Interviewer: The target is a DUF3846 domain-containing protein from Streptomycetaceae: MTITPSALLITPEADVVPVDLPVGSGDRLTVMYAVIRCRSVDVVALTDRLDMWLDDEGLYTQPVNLVATALARRFGRTYQAYHGPVLLTGGADEEGETVPLSKDKVLALLASLMDL

The starting nanobody is: QVQLQESGGGLVQAGGSLRLSCAASGRSLSNYKVGWFRQAPGKEREFVAAISVRTGITKYVDSVKGRFTISRDNSKNTVYLEMNSLKPEDTAVYYCGADTSAIFSRFGVGTVDYWGQGTQVTVSS

The predicted pose of the binder on its target:
């Protein structure tokens, strides 16, 4: 079974797209660069179990992501807007590696995004 | 809820080296941006170097590029600043600062949520 865990991409056009991330950290980072369309990613922790990945330079080069910004505000991140495509993943494990979103978390996020 | 403790400061001759440590307790730094900042007498606290602990990406103020190196050891929940080729102008109290909210490109003095107590670095000529 090669099913990889889930992540959710939120585009500045408000599309929500499931993304399968590969297991290895190098391969995972390569996919993140491709779906976010950036050369330098950054991460913002919304909770211990929910991370937002985005273009580190997107503030200067990308349109505001209104959906991702609104979602971040629900988690208390109220002082800045977020720009460009945003990839939602689980948090970090004990080794600092990205944990995938569980199916239940994906469903909860989709419900939360419909309420924005 | 993260607590930060700096260590490794001291008195050193120009051209010398020091390694500062920022040890964290209470929470893992894995989701934090962590930076080193310094404040000389009569001046504002200024950015020196930062690392996104999760990604390993670093940035530095121009005046320290090539001389200072920021790094992390996740197993010790600690961030380091290796300072080489020290100059009298590097004399300051060095603070460790951390935040989870800011994107790395905006991480700086104004976005730090948690500060350490500071460690004195004095570089004599």
């Amino acid at each position: 079974m090669t099913i990889t865990p889930s992540a959710l991409l939120i585009t500045p056009e408000a599309d929500v797209v499931p993304v399968d991330l590969p297991v290895g950290s190098g391969d995972r980072l390569t996919v993140m660069y491709a779906v976010i369309r950036c050369r330098s990613v950054d991460v913002v922790a919304l909770t211990d179990r929910l991370d937002m990945w985005l273009d580190d330079e997107g503030l200067y080069t990308q349109p505001v992501n209104l959906v991702a910004t609104a979602l971040a505000r629900r988690f208390g991140r109220t002082y800045q807007a977020y720009h460009g495509p945003v990839l939602l993943t689980g948090g970090a494990d004990e080794e600092g590696e990205t944990v995938p979103l569980s199916k239940d978390k994906v469903l909860a996020l989709l419900a939360s995004l419909m309420d924005l | 809820q993260v607590q930060l403790q700096e260590s490794g400061g001291g008195l050193v001759q120009a051209g010398g080296s020091l390694r500062l440590s920022c040890a964290a307790s209470g929470r893992s730094l894995s989701n934090y941006k962590v930076g080193w900042f310094r404040q000389a007498p009569g001046k504002e606290r200024e950015f020196v170097a930062a690392i996104s602990v999760r990604t390993g990406i670093t940035k530095y103020v121009d005046s320290v590029k090539g001389r200072f190196t920021i790094s992390r050891d996740n197993s010790k929940n600690t961030v380091y600043l290796e300072m080489n080729s020290l100059k009298p102008e590097d004399t300051a109290v060095y603070y460790c600062g951390a935040d989870t909210s800011a994107i790395f490109s905006r991480f700086g003095v104004g976005t730090v949520d948690y500060w350490g107590q500071g460690t004195q670095v004095t570089v004599s000529s």

Where do they meet?

Designer: Every structure and binding change here is computed, not measured. Numbering is sequential along each chain, without an antibody scheme. The site centres on the target's V41 to A45 strand, largely hydrophobic apart from D42. In the binder, CDR1's K33 forms a salt bridge with target D42, CDR2's R54 forms one with target D51, and CDR3's I103 rests against target L54 and Y82.

Interviewer: Each step starts from the incumbent, the best design so far. What does K33->Y/T55->V do?

Designer: It is predicted to be damaging. Binder K33 pairs with target D42 and hydrogen-bonds to the V43 backbone, while binder T55 touches target V41. The variant has no reliable placement, so its contacts are unknown.

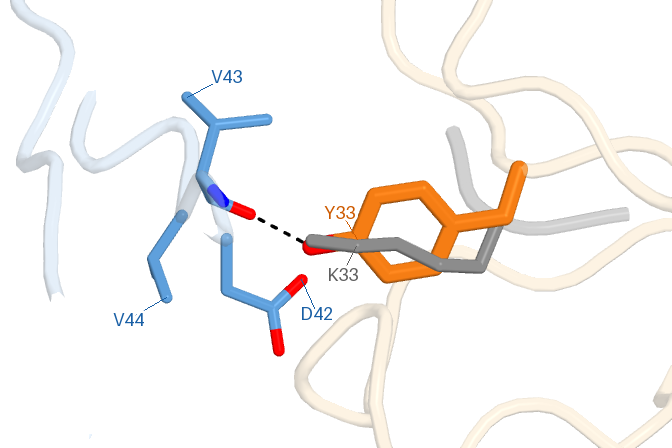
K33->Y is shown with the old side chain gray, the new one orange, and target D42, V43 and V44 blue. Each close-up shows one of several predicted models, with close polar atoms joined by dashes; the text follows the consensus of the predictions, so the two can differ.

Interviewer: And K33->Y alone?

Designer: Computed binding goes down, again without a dependable structure. Neutral tyrosine cannot form the salt bridge, which may matter in this background.

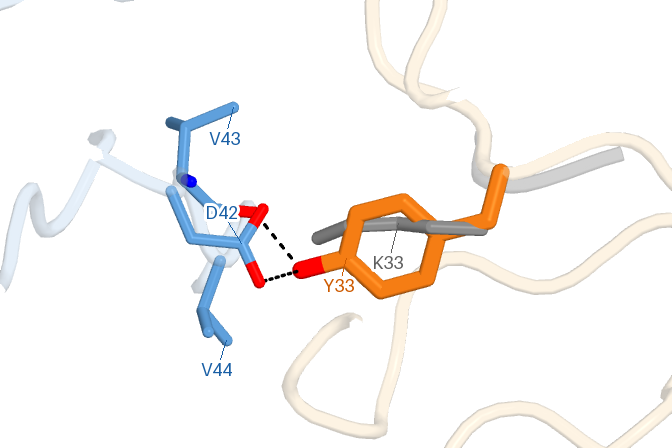
K33->Y is shown beside target D42, V43 and V44.

Interviewer: What about T55->I?

Designer: It is predicted to be tolerated, with no real gain, so the incumbent stays. Isoleucine extends the contact from target V41 to D42 and W53, and hydrogen bonds to target D42 and D56 appear elsewhere. More contacts need not mean a better prediction.

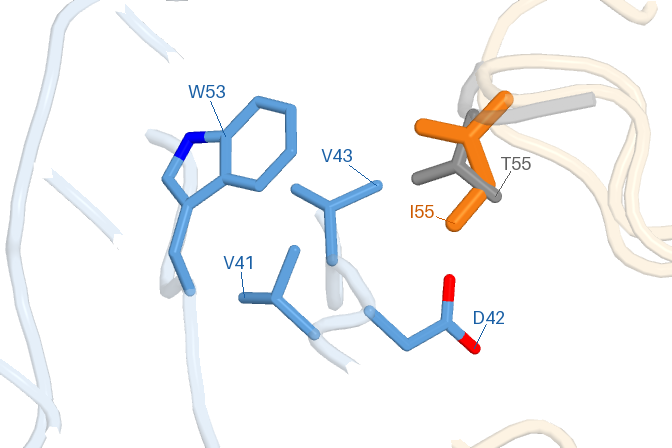
T55->I is shown with target V41, D42, V43 and W53.

Interviewer: How does K33->I/V53->W/T55->V fare?

Designer: It is inferior by the score, and its pose is uncertain. Isoleucine cannot supply lysine's polar bonds, and tryptophan adds bulk at a CDR2 position that has no lasting target contact. Their effects cannot be separated.

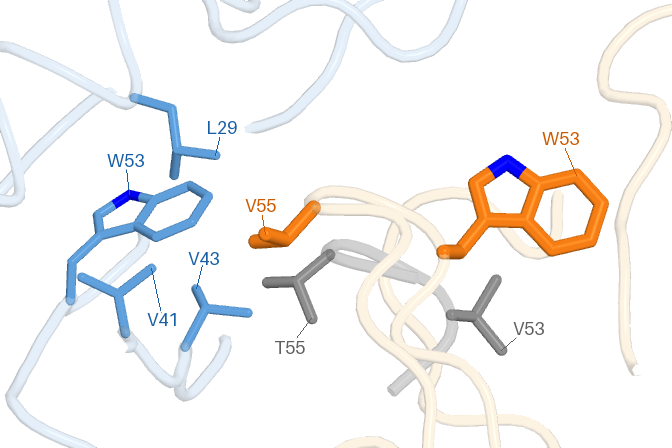
T55->V and V53->W are shown with target L29, V41, V43 and W53.

Interviewer: What about S52->L/I57->N/A102->G?

Designer: Computed binding goes up sharply, and this becomes the incumbent. All three original residues only graze the target. In CDR2, L52 now lies against target D42 and V43, while N57 hydrogen-bonds to target S40 and the V41 backbone. CDR3's G102 remains peripheral, and binder contacts from S101 to target Q80 and from I103 to target L54 disappear. Better packing and an amide suited to an exposed backbone plausibly explain the gain, though no substitution is isolated.

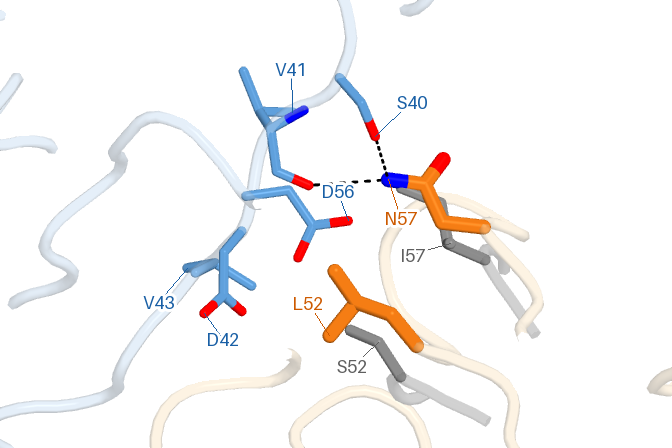
I57->N and S52->L are shown with target S40 to V43 and D56.

Interviewer: And N57->W/T100->L/I103->V?

Designer: That is predicted to be severely damaging, and no trustworthy pose emerges. It removes the N57 amide, enlarges a marginal CDR3 contact at position 100, and shortens I103, which sits against target L59, Q80 and Y82. Any of these could contribute.

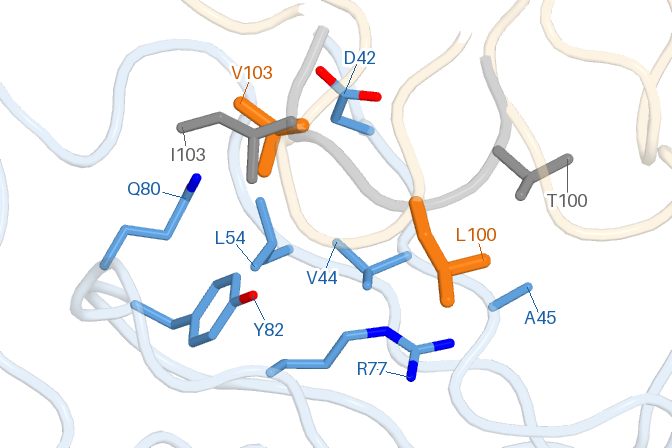
I103->V and T100->L are shown with target residues including V44, A45, Q80 and Y82.

Interviewer: What does K33->Y do on this incumbent?

Designer: Computed binding goes down steeply. Tyrosine touches target D42 and hydrogen-bonds to both it and the V43 backbone, but the salt bridge is gone. New bonds from the CDR3 backbone to target R77 apparently do not compensate for removing the charge in this setting.

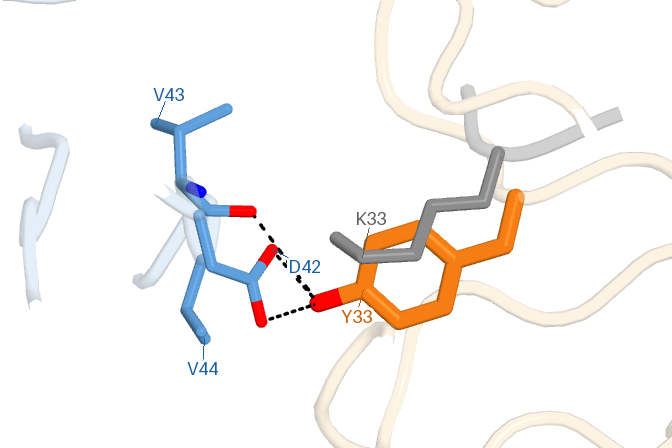
K33->Y is shown with target D42, V43 and V44.

Interviewer: How about N57->Y/F104->R?

Designer: It is far inferior by the score and cannot be placed reliably. Tyrosine may be too large for asparagine's polar niche. Binder F104 bonds to target D42 through its backbone, so that contact says little about replacing its side chain.

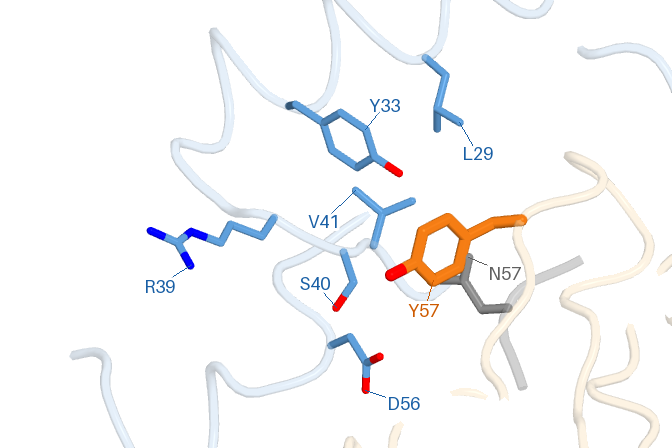
N57->Y is shown with target residues including R39, S40, V41 and D56.

Interviewer: And T100->V?

Designer: Computed binding is essentially unchanged, and the incumbent stays. Threonine skims target V44 and A45, and the similarly sized valine skims only A45, suggesting that the hydroxyl contributes little.

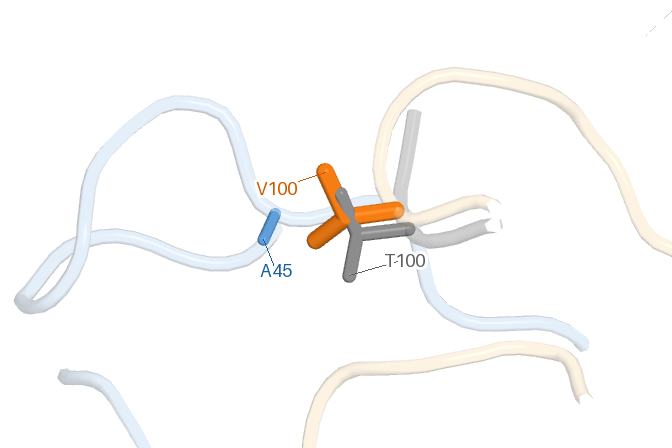
T100->V is shown beside target A45.

Interviewer: What comes of S101->A/G102->F?

Designer: The pair is predicted to be tolerated, but offers no advantage and is not kept. Alanine retains serine's contact with target R77 and adds a backbone bond to Q80. Phenylalanine leans on target Y79 and Q80, where glycine makes little contact. This part of CDR3 seems permissive.

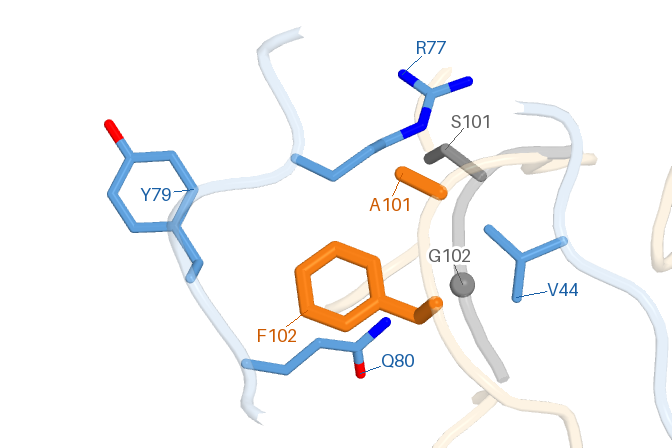
S101->A/G102->F is shown with target V44, R77, Y79 and Q80.

Interviewer: And K33->D/F104->I?

Designer: This step is predicted to be very damaging, with no credible pose. Aspartate would put a negative charge beside target D42, so repulsion is plausible, although losing the F104 ring may also matter.

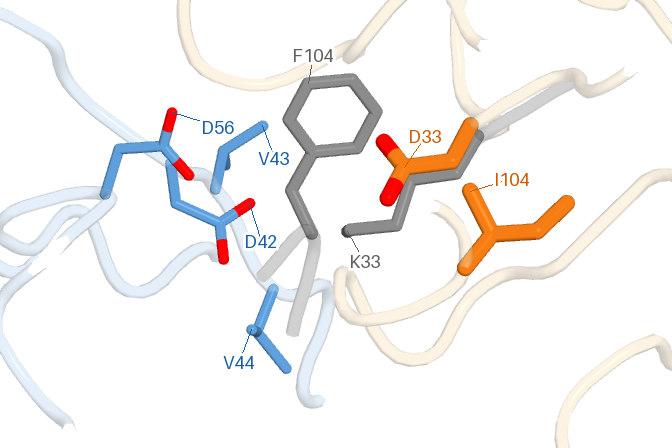
K33->D/F104->I is laid onto the earlier design's pose, beside target D42, V43, V44 and D56.

Interviewer: What about T55->L?

Designer: It is about level by the score, so threonine stays. In this incumbent threonine touches target W53, and leucine reaches V41 as well. CDR3 gains backbone bonds to target Q80 and Y82, but binder N57 loses its bonds to target S40 and V41. The gains and losses may cancel.

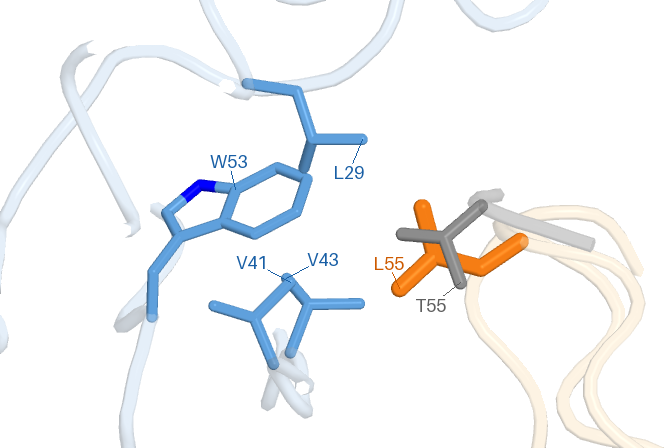
T55->L is shown with target L29, V41, V43 and W53.

Interviewer: How does L52->M/N57->L do?

Designer: Computed binding goes down a long way. Methionine preserves the packing against target D42 and V43, whereas leucine at 57 loses the hydrogen bonds and only brushes target S40, V41 and D56. That points to the missing amide, without isolating it.

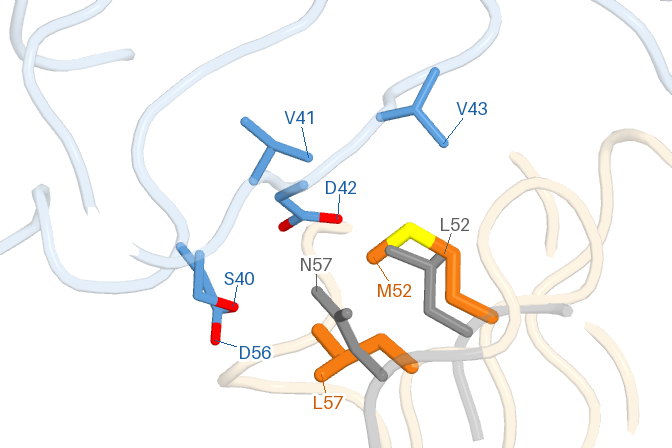
L52->M/N57->L is shown with target S40 to V43 and D56.

Interviewer: And K33->R/R54->G?

Designer: It is greatly inferior by the score, with an unresolved pose. Binder R54 lies across target V43, W53 and A92, pairs with D51, and hydrogen-bonds to T98 and the G96 backbone. Glycine removes that whole side chain, a likely cost, though the bulkier arginine at 33 could contribute.

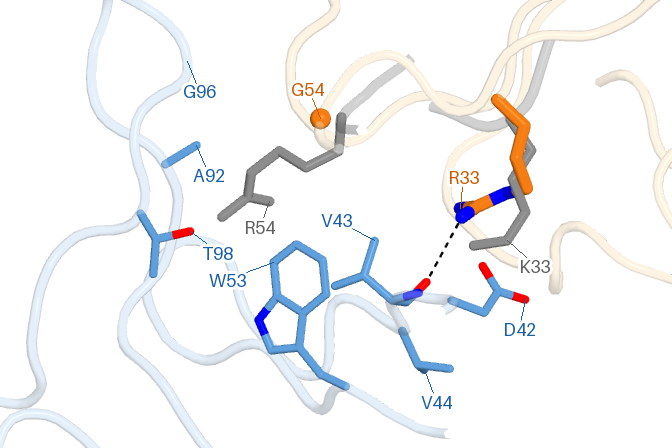
K33->R/R54->G is shown with target residues including D42, W53, A92, G96 and T98.

Interviewer: What does T55->V do alone?

Designer: It is predicted to be advantageous and joins the incumbent. Exchanging threonine's hydroxyl for a methyl adds target V41 to the W53 contact, and binder N31 gains contact with target A45. Valine probably suits this hydrophobic patch while being compact enough to preserve the N57 bonds that leucine disrupts.

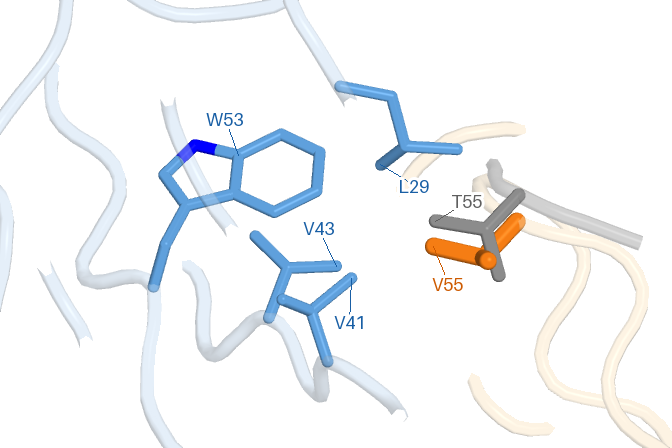
T55->V is shown with target L29, V41, V43 and W53.

Interviewer: How about K33->Y/I103->R?

Designer: Computed binding goes down heavily. Tyrosine keeps just a hydrogen bond to target D42. Arginine takes over the salt bridge and bonds to the target's D55 and D56 backbone, but isoleucine's packing against L59, Q80 and Y82 is lost. Binder R106 also leaves target L59. The new polar bonds seem a poor exchange.

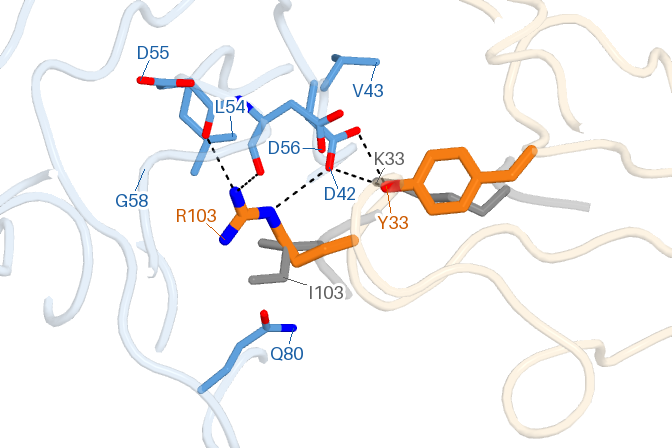
K33->Y/I103->R is shown with target residues including D42, D55, D56 and Q80.

Interviewer: And K33->Y/D99->T?

Designer: This is superior by the score and becomes the incumbent. Tyrosine replaces lysine's salt bridge and backbone bond with packing and a hydrogen bond at target D42. Neither residue at CDR3 position 99 makes sustained target contact, so the contacts do not explain the gain. Perhaps binder D99 balances K33's charge and becomes unfavourable once lysine goes. That is an inference: D99->T never appears alone, and V55 is absent from the steps with K33->Y alone.

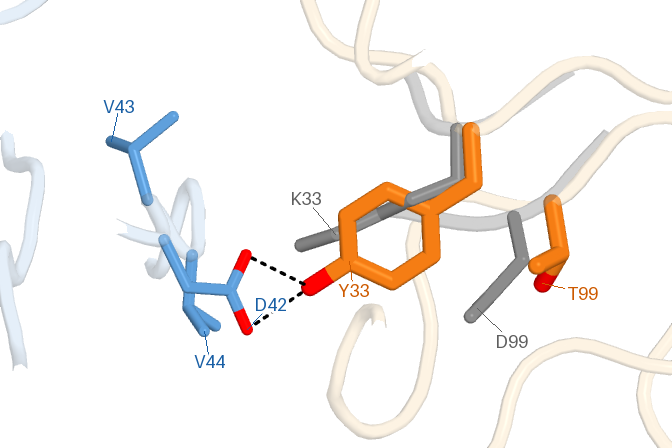
K33->Y/D99->T is shown with target D42, V43 and V44.

Interviewer: Which design is best overall?

Designer: The one carrying K33->Y/S52->L/T55->V/I57->N/D99->T/A102->G. It is far superior to the start by the score, with a confidently modelled interface: QVQLQESGGGLVQAGGSLRLSCAASGRSLSNYYVGWFRQAPGKEREFVAAILVRVGNTKYVDSVKGRFTISRDNSKNTVYLEMNSLKPEDTAVYYCGATTSGIFSRFGVGTVDYWGQGTQVTVSS

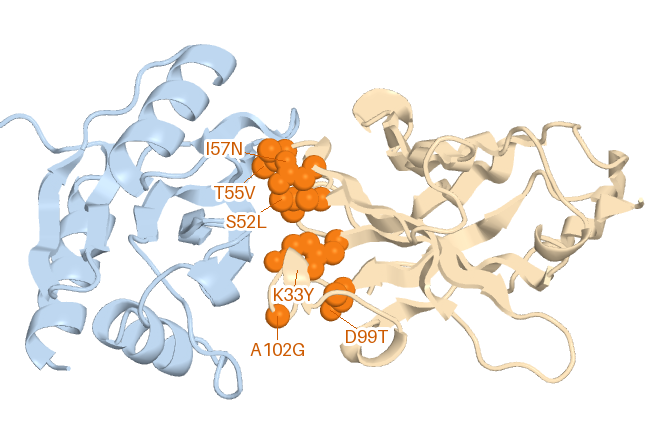
The final complex has the target pale blue, the binder pale orange, and side chains differing from the start as orange spheres.

Interviewer: What does this target want from a binder?

Designer: The predictions favor a CDR2 that covers the target's V41 to V43 stretch and W53: leucine at 52, a compact hydrophobic valine at 55, a hydrogen-bonding asparagine at 57, and arginine at 54 reaching target D51. Binder position 33 needs a partner for target D42, either lysine or, alongside T99, tyrosine. In CDR3, they favor keeping hydrophobic I103 against target L59, Q80 and Y82, with F104 beside it, while positions 100 to 102 accept some variation.

They disfavor combinations that put an acidic or aliphatic residue at 33, strip away R54, replace N57 with a large hydrophobic or aromatic side chain, or add charge at 103 or 104. Those warnings come from grouped substitutions, and as position 33 shows, a side chain's predicted value can depend on the rest of the binder.